# Fitting a nanobody to the helices and tail of CheZ

The surface covered here belongs to the chemotaxis protein CheZ from Thioclava. It runs along a helix rich in charged side chains, crosses neighbouring helices and continues onto the loops near the C-terminus. The binder is a 121-residue nanobody, numbered sequentially rather than by an antibody scheme. Nothing here has been made or assayed, so all structures and binding effects are predictions.

Target sequence: MQQQARRVPLADLTARVGRELEALARMSISLQRALSASGIDSSLAPQIIRELQSIDRISQSLEDLGVFVSTLAEQISPDLACDADPIFASLRLQDLADALDPQHFTEIETRASEGDVSWL

Starting nanobody: QVQLQESGGGLVQAGGSLRLSCAASGRTLSIDLMGWFRQAPGTEREFVAAINWSTGSTYYADSVKGRFTISIDKAKNTVYLQMNSLKPEDTAVYYCAALTIYYYGYTTDYWGQGTQVTVSS

Computed backbone of the complex, before any changes:
Amino acid sequence: MQQQARRVPLADLTARVGRELEALARMSISLQRALSASGIDSSLAPQIIRELQSIDRISQSLEDLGVFVSTLAEQISPDLACDADPIFASLRLQDLADALDPQHFTEIETRASEGDVSWL
Amino acid sequence: QVQLQESGGGLVQAGGSLRLSCAASGRTLSIDLMGWFRQAPGTEREFVAAINWSTGSTYYADSVKGRFTISIDKAKNTVYLQMNSLKPEDTAVYYCAALTIYYYGYTTDYWGQGTQVTVSS
């Protein structure tokens, strides 16, 4: 089967990394808001509260890295391609590898049918 | 982050043809699906057709299969809907849409402003 290395546009891969970093930043912010709304932080030790507050720096860093990578992707020539197989093989989280792969059909079609608006 | 602009709507006689265009701008490399929805007065918005931005795979609602063809020109960041054999029941506002699907199942969609298609008897 492996007749030729699977070629994927580098700009597409890079943009997908950027969008996932931005999405992780939004998830982290949503988690922080849920913790604050619950009132659970009023019963925690001060050093635990300080550690929870450091998540805000992580969120800001994820957002900045996401924007940086997304902007970088816009400057990559659309003609540049890379051998995607060794890149995806290096990842441990298969669901993340699937989301970064623009040619992963089944996951895209499944998620589209489960959104707020029925796609497909 | 993605802006969509439809064009090509109008009035056409039953049996006629019309081609809709939707130009995407902004961070278009993050799009997974592009497609078309339509909404007639007093009805819910319904899916018409979609295309996978990366692979070109196409999907159609049963009511339009064989009559409508969706296609993409990635160099122009534009998706087209060729509508043939139009019927009065195809009369609706047609909306271009784009979908981004993230690793953990979260989705974001983007919508155009809509273009009116009217099919007269």
């Amino acid at each position: 089967m492996q007749q030729q290395a699977r070629r994927v546009p580098l700009a597409d891969l890079t943009a997908r990394v950027g969008r996932e970093l931005e999405a992780l930043a939004r998830m982290s912010i949503s988690l922080q808001r849920a913790l604050s709304a619950s009132g659970i932080d009023s019963s925690l030790a001060p050093q635990i509260i300080r550690e929870l507050q450091s998540i805000d720096r992580i969120s800001q860093s994820l957002e900045d890295l996401g924007v940086f990578v997304s902007t970088l992707a816009e400057q990559i020539s659309p003609d540049l391609a890379c051998d995607a197989d060794p890149i995806f093989a290096s990842l441990r989280l298969q669901d993340l590898a699937d989301a970064l792969d623009p040619q992963h059909f089944t996951e895209i079609e499944t998620r589209a049918s489960e959104g707020d608006v029925s796609w497909l | 982050q993605v802006q969509l602009q439809e064009s090509g709507g109008g009035l056409v006689q039953a049996g006629g043809s019309l081609r809709l265009s939707c130009a995407a701008s902004g961070r278009t490399l993050s799009i997974d699906l592009m497609g078309w929805f339509r909404q007639a007065p007093g009805t819910e918005r319904e899916f018409v057709a979609a295309i996978n931005w990366s692979t070109g795979s196409t999907y159609y609602a049963d009511s339009v299969k064989g009559r409508f063809t969706i296609s993409i020109d990635k160099a122009k960041n534009t998706v087209y809907l060729q509508m043939n054999s139009l019927k009065p029941e195809d009369t609706a506002v047609y909306y271009c849409a784009a979908l981004t699907i993230y690793y953990y199942g979260y989705t974001t969609d983007y919508w155009g402003q809509g273009t009116q298609v009217t099919v007269s008897s």

Each step alters the working design, meaning the best one so far.

## CDR1 and the helical face

The first step combines L29F in CDR1 with Y59S in CDR2, and the variant behaves in the model as a compromised binder. Binder Leu29 originally rests against target Ala11, Ala15 and Ala73, while binder Tyr59 packs and hydrogen-bonds with target Glu109. The variant cannot be placed reliably, so its contacts are unknown. Either substitution could be responsible, and both are dropped.

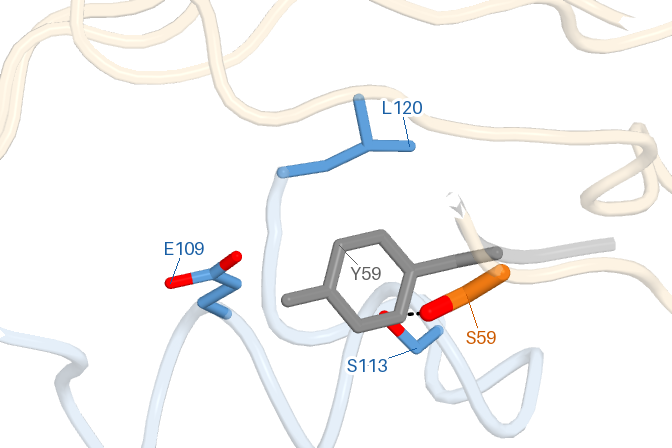
Y59S near target Glu109, Ser113 and Leu120, with the old side chain gray, the new one orange and target residues blue. In every panel, a dashed line is a polar contact in that particular model; the discussion ignores those that don't recur across predictions.

Once S30Y is introduced in CDR1, the nanobody is predicted to bind more tightly. Like the serine, tyrosine lies against target Arg19 and hydrogen-bonds to it through the backbone. It also reaches target Ser70, packing there and hydrogen-bonding to both Ser70 and Glu22, so the ring probably fills space that serine leaves empty. Binder Arg27 switches its salt bridge from target Glu22 to Glu74. S30Y joins the working design.

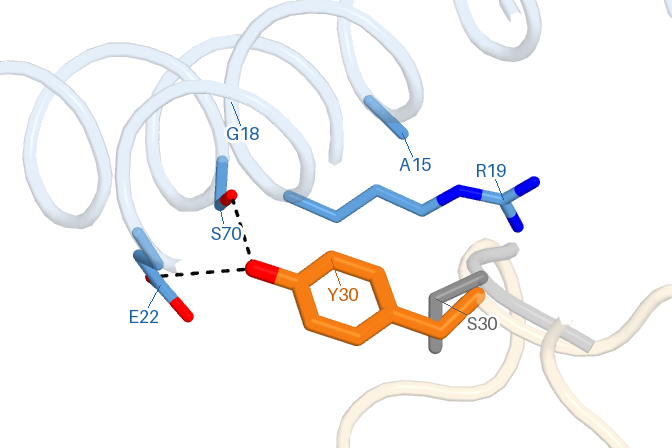
S30Y with target Arg19, Glu22 and Ser70.

With Y30G, computed affinity declines relative to the working design. The backbone bond to target Arg19 survives, but all the side-chain contacts go, and binder Arg27 regaining target Glu22 apparently cannot compensate. Tyrosine stays.

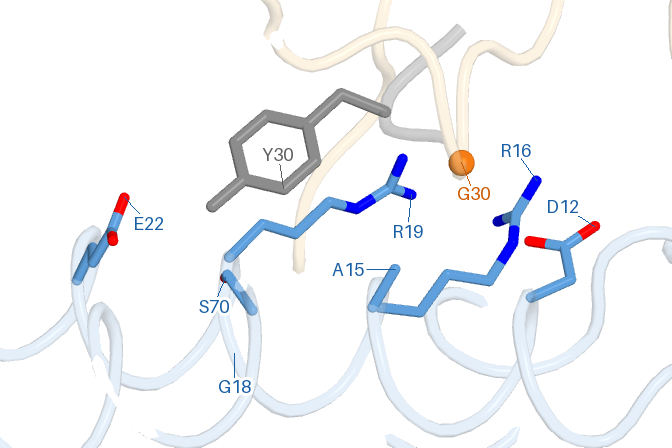
Y30G with target Arg19, Glu22 and Ser70.

## Charged contacts around CDR2 and CDR1

The variant pairing S57R in CDR2 with D109L in CDR3 is modelled as an improved binder. Binder Ser57 has no lasting contact, whereas arginine forms a salt bridge with target Glu109, packs against Phe105 and hydrogen-bonds to the backbone of Gln103 and His104. Binder Asp109 touches target Leu120, and leucine adds Trp119, a sensible match for that nonpolar tail. Binder Ala50 also meets Trp119, while binder Tyr59 leaves target Ser113. Both substitutions are kept, though their contributions cannot be separated.

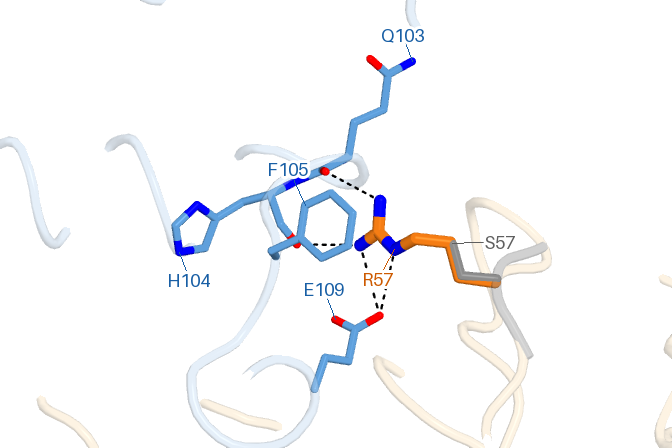
S57R with target Gln103, His104, Phe105 and Glu109.

R27F in CDR1 makes the nanobody a much weaker binder in the prediction. The arginine lies against target Ser70 and pairs with Glu74, but phenylalanine finds no stable partner. Binder Tyr30 also loses its hold on Ser70. This polar patch seems to call for a positive side chain, so Arg27 remains.

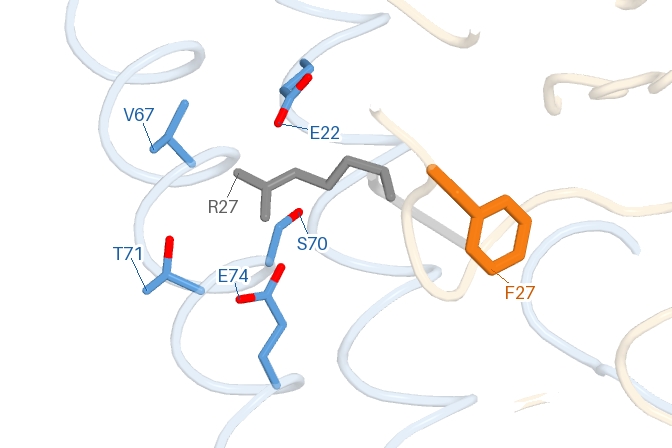
R27F with target Glu22, Ser70 and Glu74.

In silico, W53R in CDR2 improves affinity over the working design. The tryptophan makes no persistent contact with CheZ, while arginine forms a salt bridge with target Asp12. Binder Tyr103 also gains packing against target Glu20. Trading unused bulk for a complementary charge is the likely benefit, and W53R is carried forward.

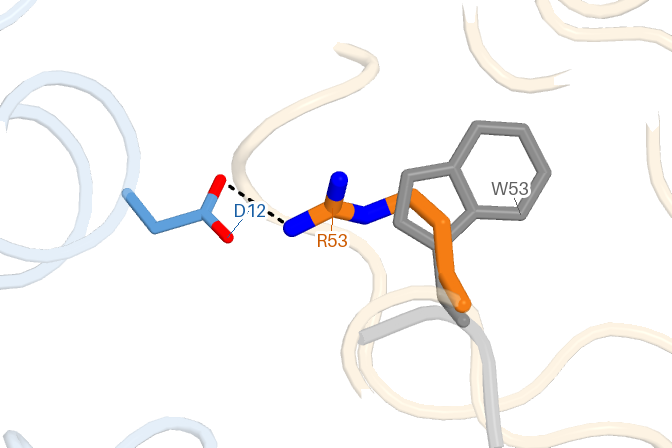
W53R with target Asp12.

## The hydrophobic tail and the CDR1 rim

Variant L99V, in CDR3, is predicted to be equivalent to the working design. Both side chains pack against target Ile108 and Trp119, so the shorter one appears sufficient. Binder Asp32 picks up target Thr106 without evident benefit, and Leu99 is retained.

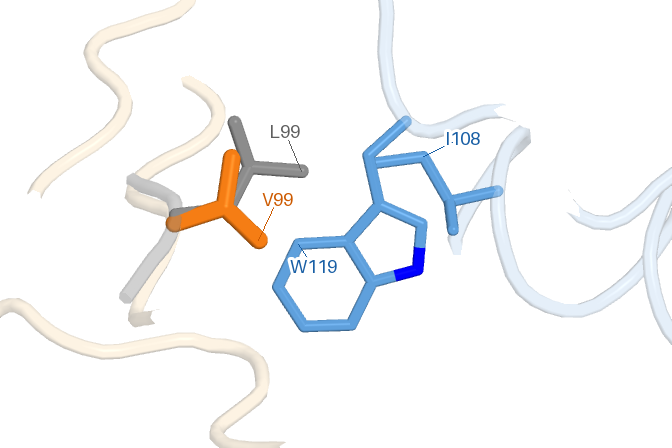
L99V with target Ile108 and Trp119.

With G26K in CDR1, the binder is expected to become far weaker. Glycine only grazes target Glu74, and lysine establishes no contact despite that nearby acid. Binder Arg27 loses target Ser70 and Glu74, and binder Leu29 loses target Ala11. Glycine may permit a backbone shape that positions these neighbours, and it stays.

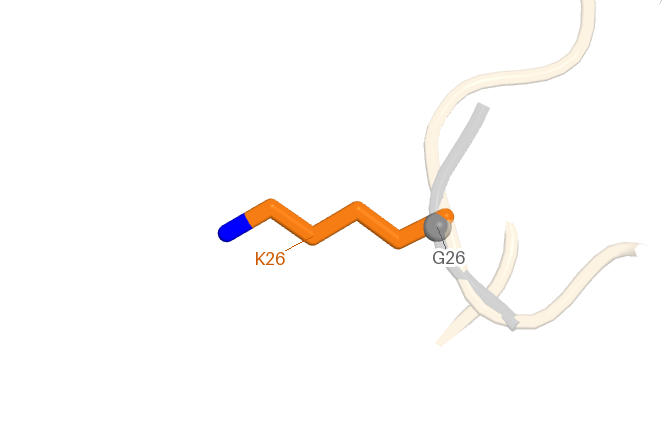
G26K, with no target residue close enough to be drawn.

For Y30F, calculated affinity is on par with the working design. Phenylalanine gives up the hydrogen bond to target Ser70 but keeps the backbone bond to Arg19 and packs against Ala15, Arg19, Glu22 and Ser70. Binder Arg27 exchanges target Ser70 and Glu74 for a salt bridge with Glu22, and binder Leu29 leaves target Ala11. The ring seems to matter more than its hydroxyl. Tyr30 is kept.

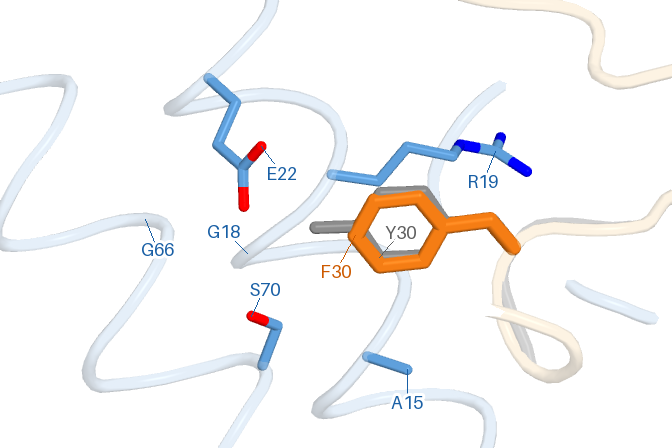
Y30F with target Ala15, Arg19, Glu22 and Ser70.

## Aromatic side chains along the charged helix

Variant Y106F, in CDR3, behaves in the model much like the working design. Tyrosine just brushes target Arg26, and phenylalanine sits more fully against it. That contact apparently adds little, so the substitution is not adopted.

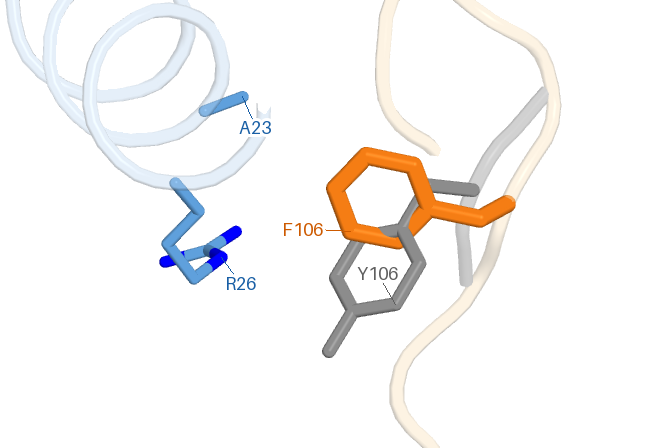
Y106F with target Ala23 and Arg26.

Once Y102W is placed in CDR3, predicted binding weakens. Tyrosine lies across target Arg19, Glu20 and Ala23, and tryptophan keeps Arg19 and Ala23 but loses Glu20. Binder Arg27 also comes off target Ser70, although binder Lys74 gains a salt bridge with target Asp12. The larger ring may fit this stretch of helix less well, and Tyr102 remains.

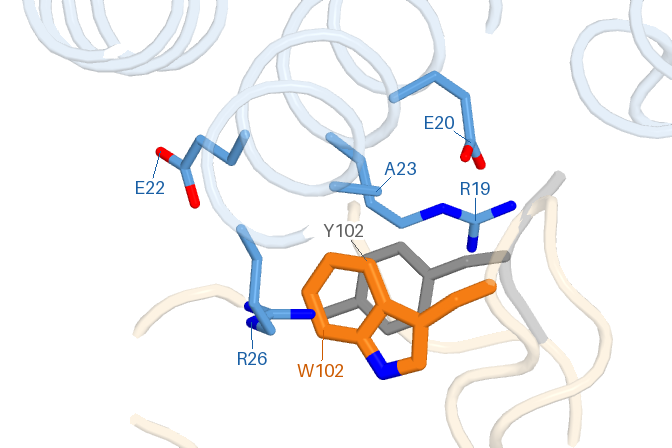
Y102W with target Arg19, Glu20 and Ala23.

Y106R leaves computed affinity level with the working design. The faint contact with target Arg26 disappears, and the new arginine finds no regular partner. Together with the phenylalanine result, this suggests that binder position 106 is peripheral. Tyrosine is left in place.

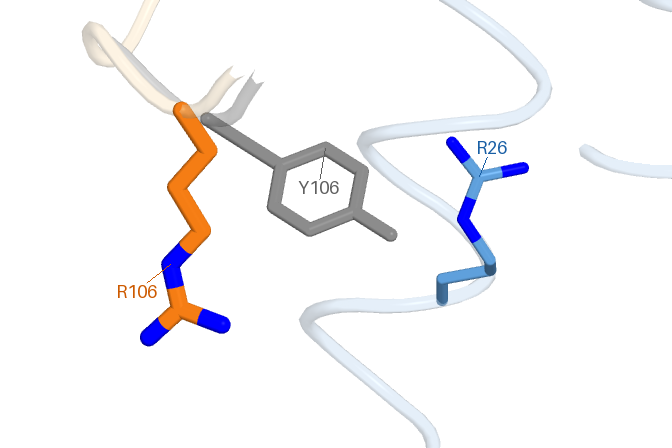
Y106R with target Arg26.

Variant Y104F, also in CDR3, is modelled as an equivalent binder. Tyrosine packs against target Met27, and phenylalanine keeps that contact while adding Leu24. The hydroxyl looks dispensable beside these nonpolar residues, but removing it brings no clear gain, so Tyr104 stays.

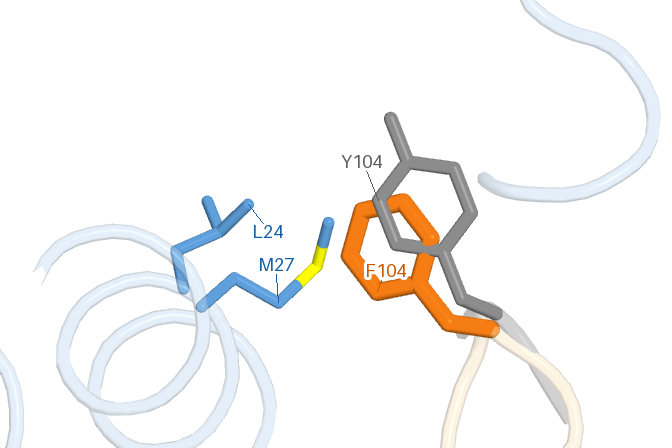
Y104F with target Leu24 and Met27.

Back in CDR1, Y30E gives a weaker binder by prediction. Glutamate retains the packing and backbone bond at target Arg19, but loses Ser70 and brings a negative charge close to Glu22. Binder Arg27 moves from target Glu74 to Glu22, and binder Tyr103 loses packing on target Glu20. Repulsion probably adds to the cost of removing the ring, and the substitution is discarded.

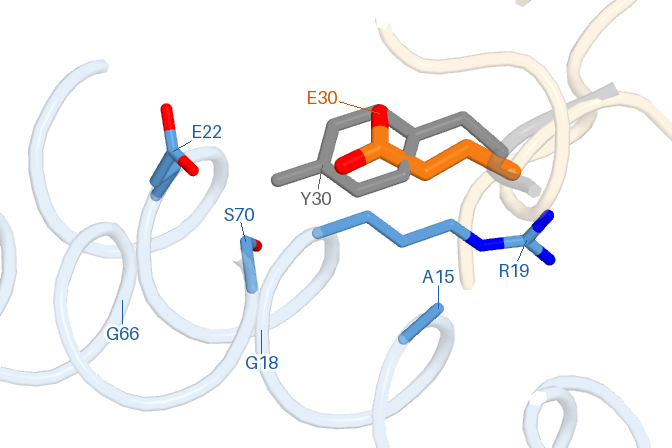
Y30E with target Arg19, Glu22 and Ser70.

In silico, Y104L matches the working design in affinity. Leucine rests against target Met27 as both aromatic residues do, suggesting that nonpolar contact is enough here. The working design is unchanged.

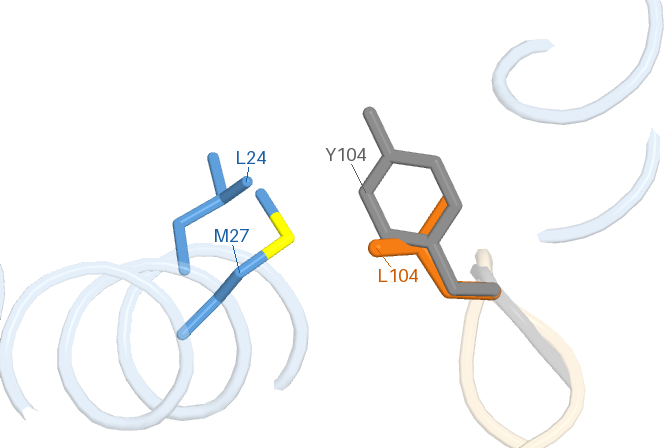
Y104L with target Leu24 and Met27.

## The assembled interface

The best design overall carries S30Y, W53R, S57R and D109L. It is predicted to bind far better than the starting nanobody, although its modelled interface is only moderately certain.

Final nanobody: QVQLQESGGGLVQAGGSLRLSCAASGRTLYIDLMGWFRQAPGTEREFVAAINRSTGRTYYADSVKGRFTISIDKAKNTVYLQMNSLKPEDTAVYYCAALTIYYYGYTTLYWGQGTQVTVSS

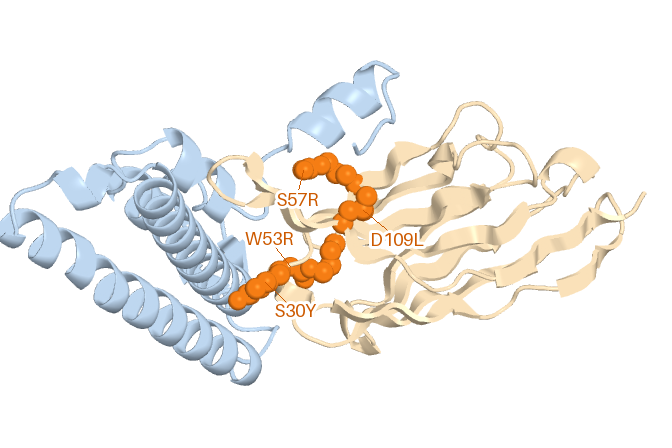
The whole final complex, with the target pale blue, the binder pale orange and side chains that differ from the start as orange spheres.

## What this CheZ surface wants

The predictions favor an aromatic ring at binder position 30, between target Arg19 and Ser70, with tyrosine and phenylalanine doing similarly well. They favor binder Arg27 within reach of target Glu74 or Glu22, Gly26 beside it, and Arg53 opposite target Asp12. Binder Arg57, facing target Glu109, and binder Leu109, against target Trp119 and Leu120, are supported only as a pair.

In CDR3, the models prefer tyrosine to tryptophan at 102. Leucine or valine serves at 99, tyrosine, phenylalanine or leucine serves at 104, and 106 tolerates both replacements tried. Binder Asp32 pairs with target Arg16 and Arg19, and the backbones of binder Ile101 and Tyr103 bond to target Arg19 and Glu20, but these positions are never varied.

The predictions argue most strongly against phenylalanine at 27 and lysine at 26, and also against glycine or glutamate at 30 and the combination of L29F with Y59S. Overall, they favor positive charges that actually reach the target's acids, a ring beside Arg19 and nonpolar packing around Trp119.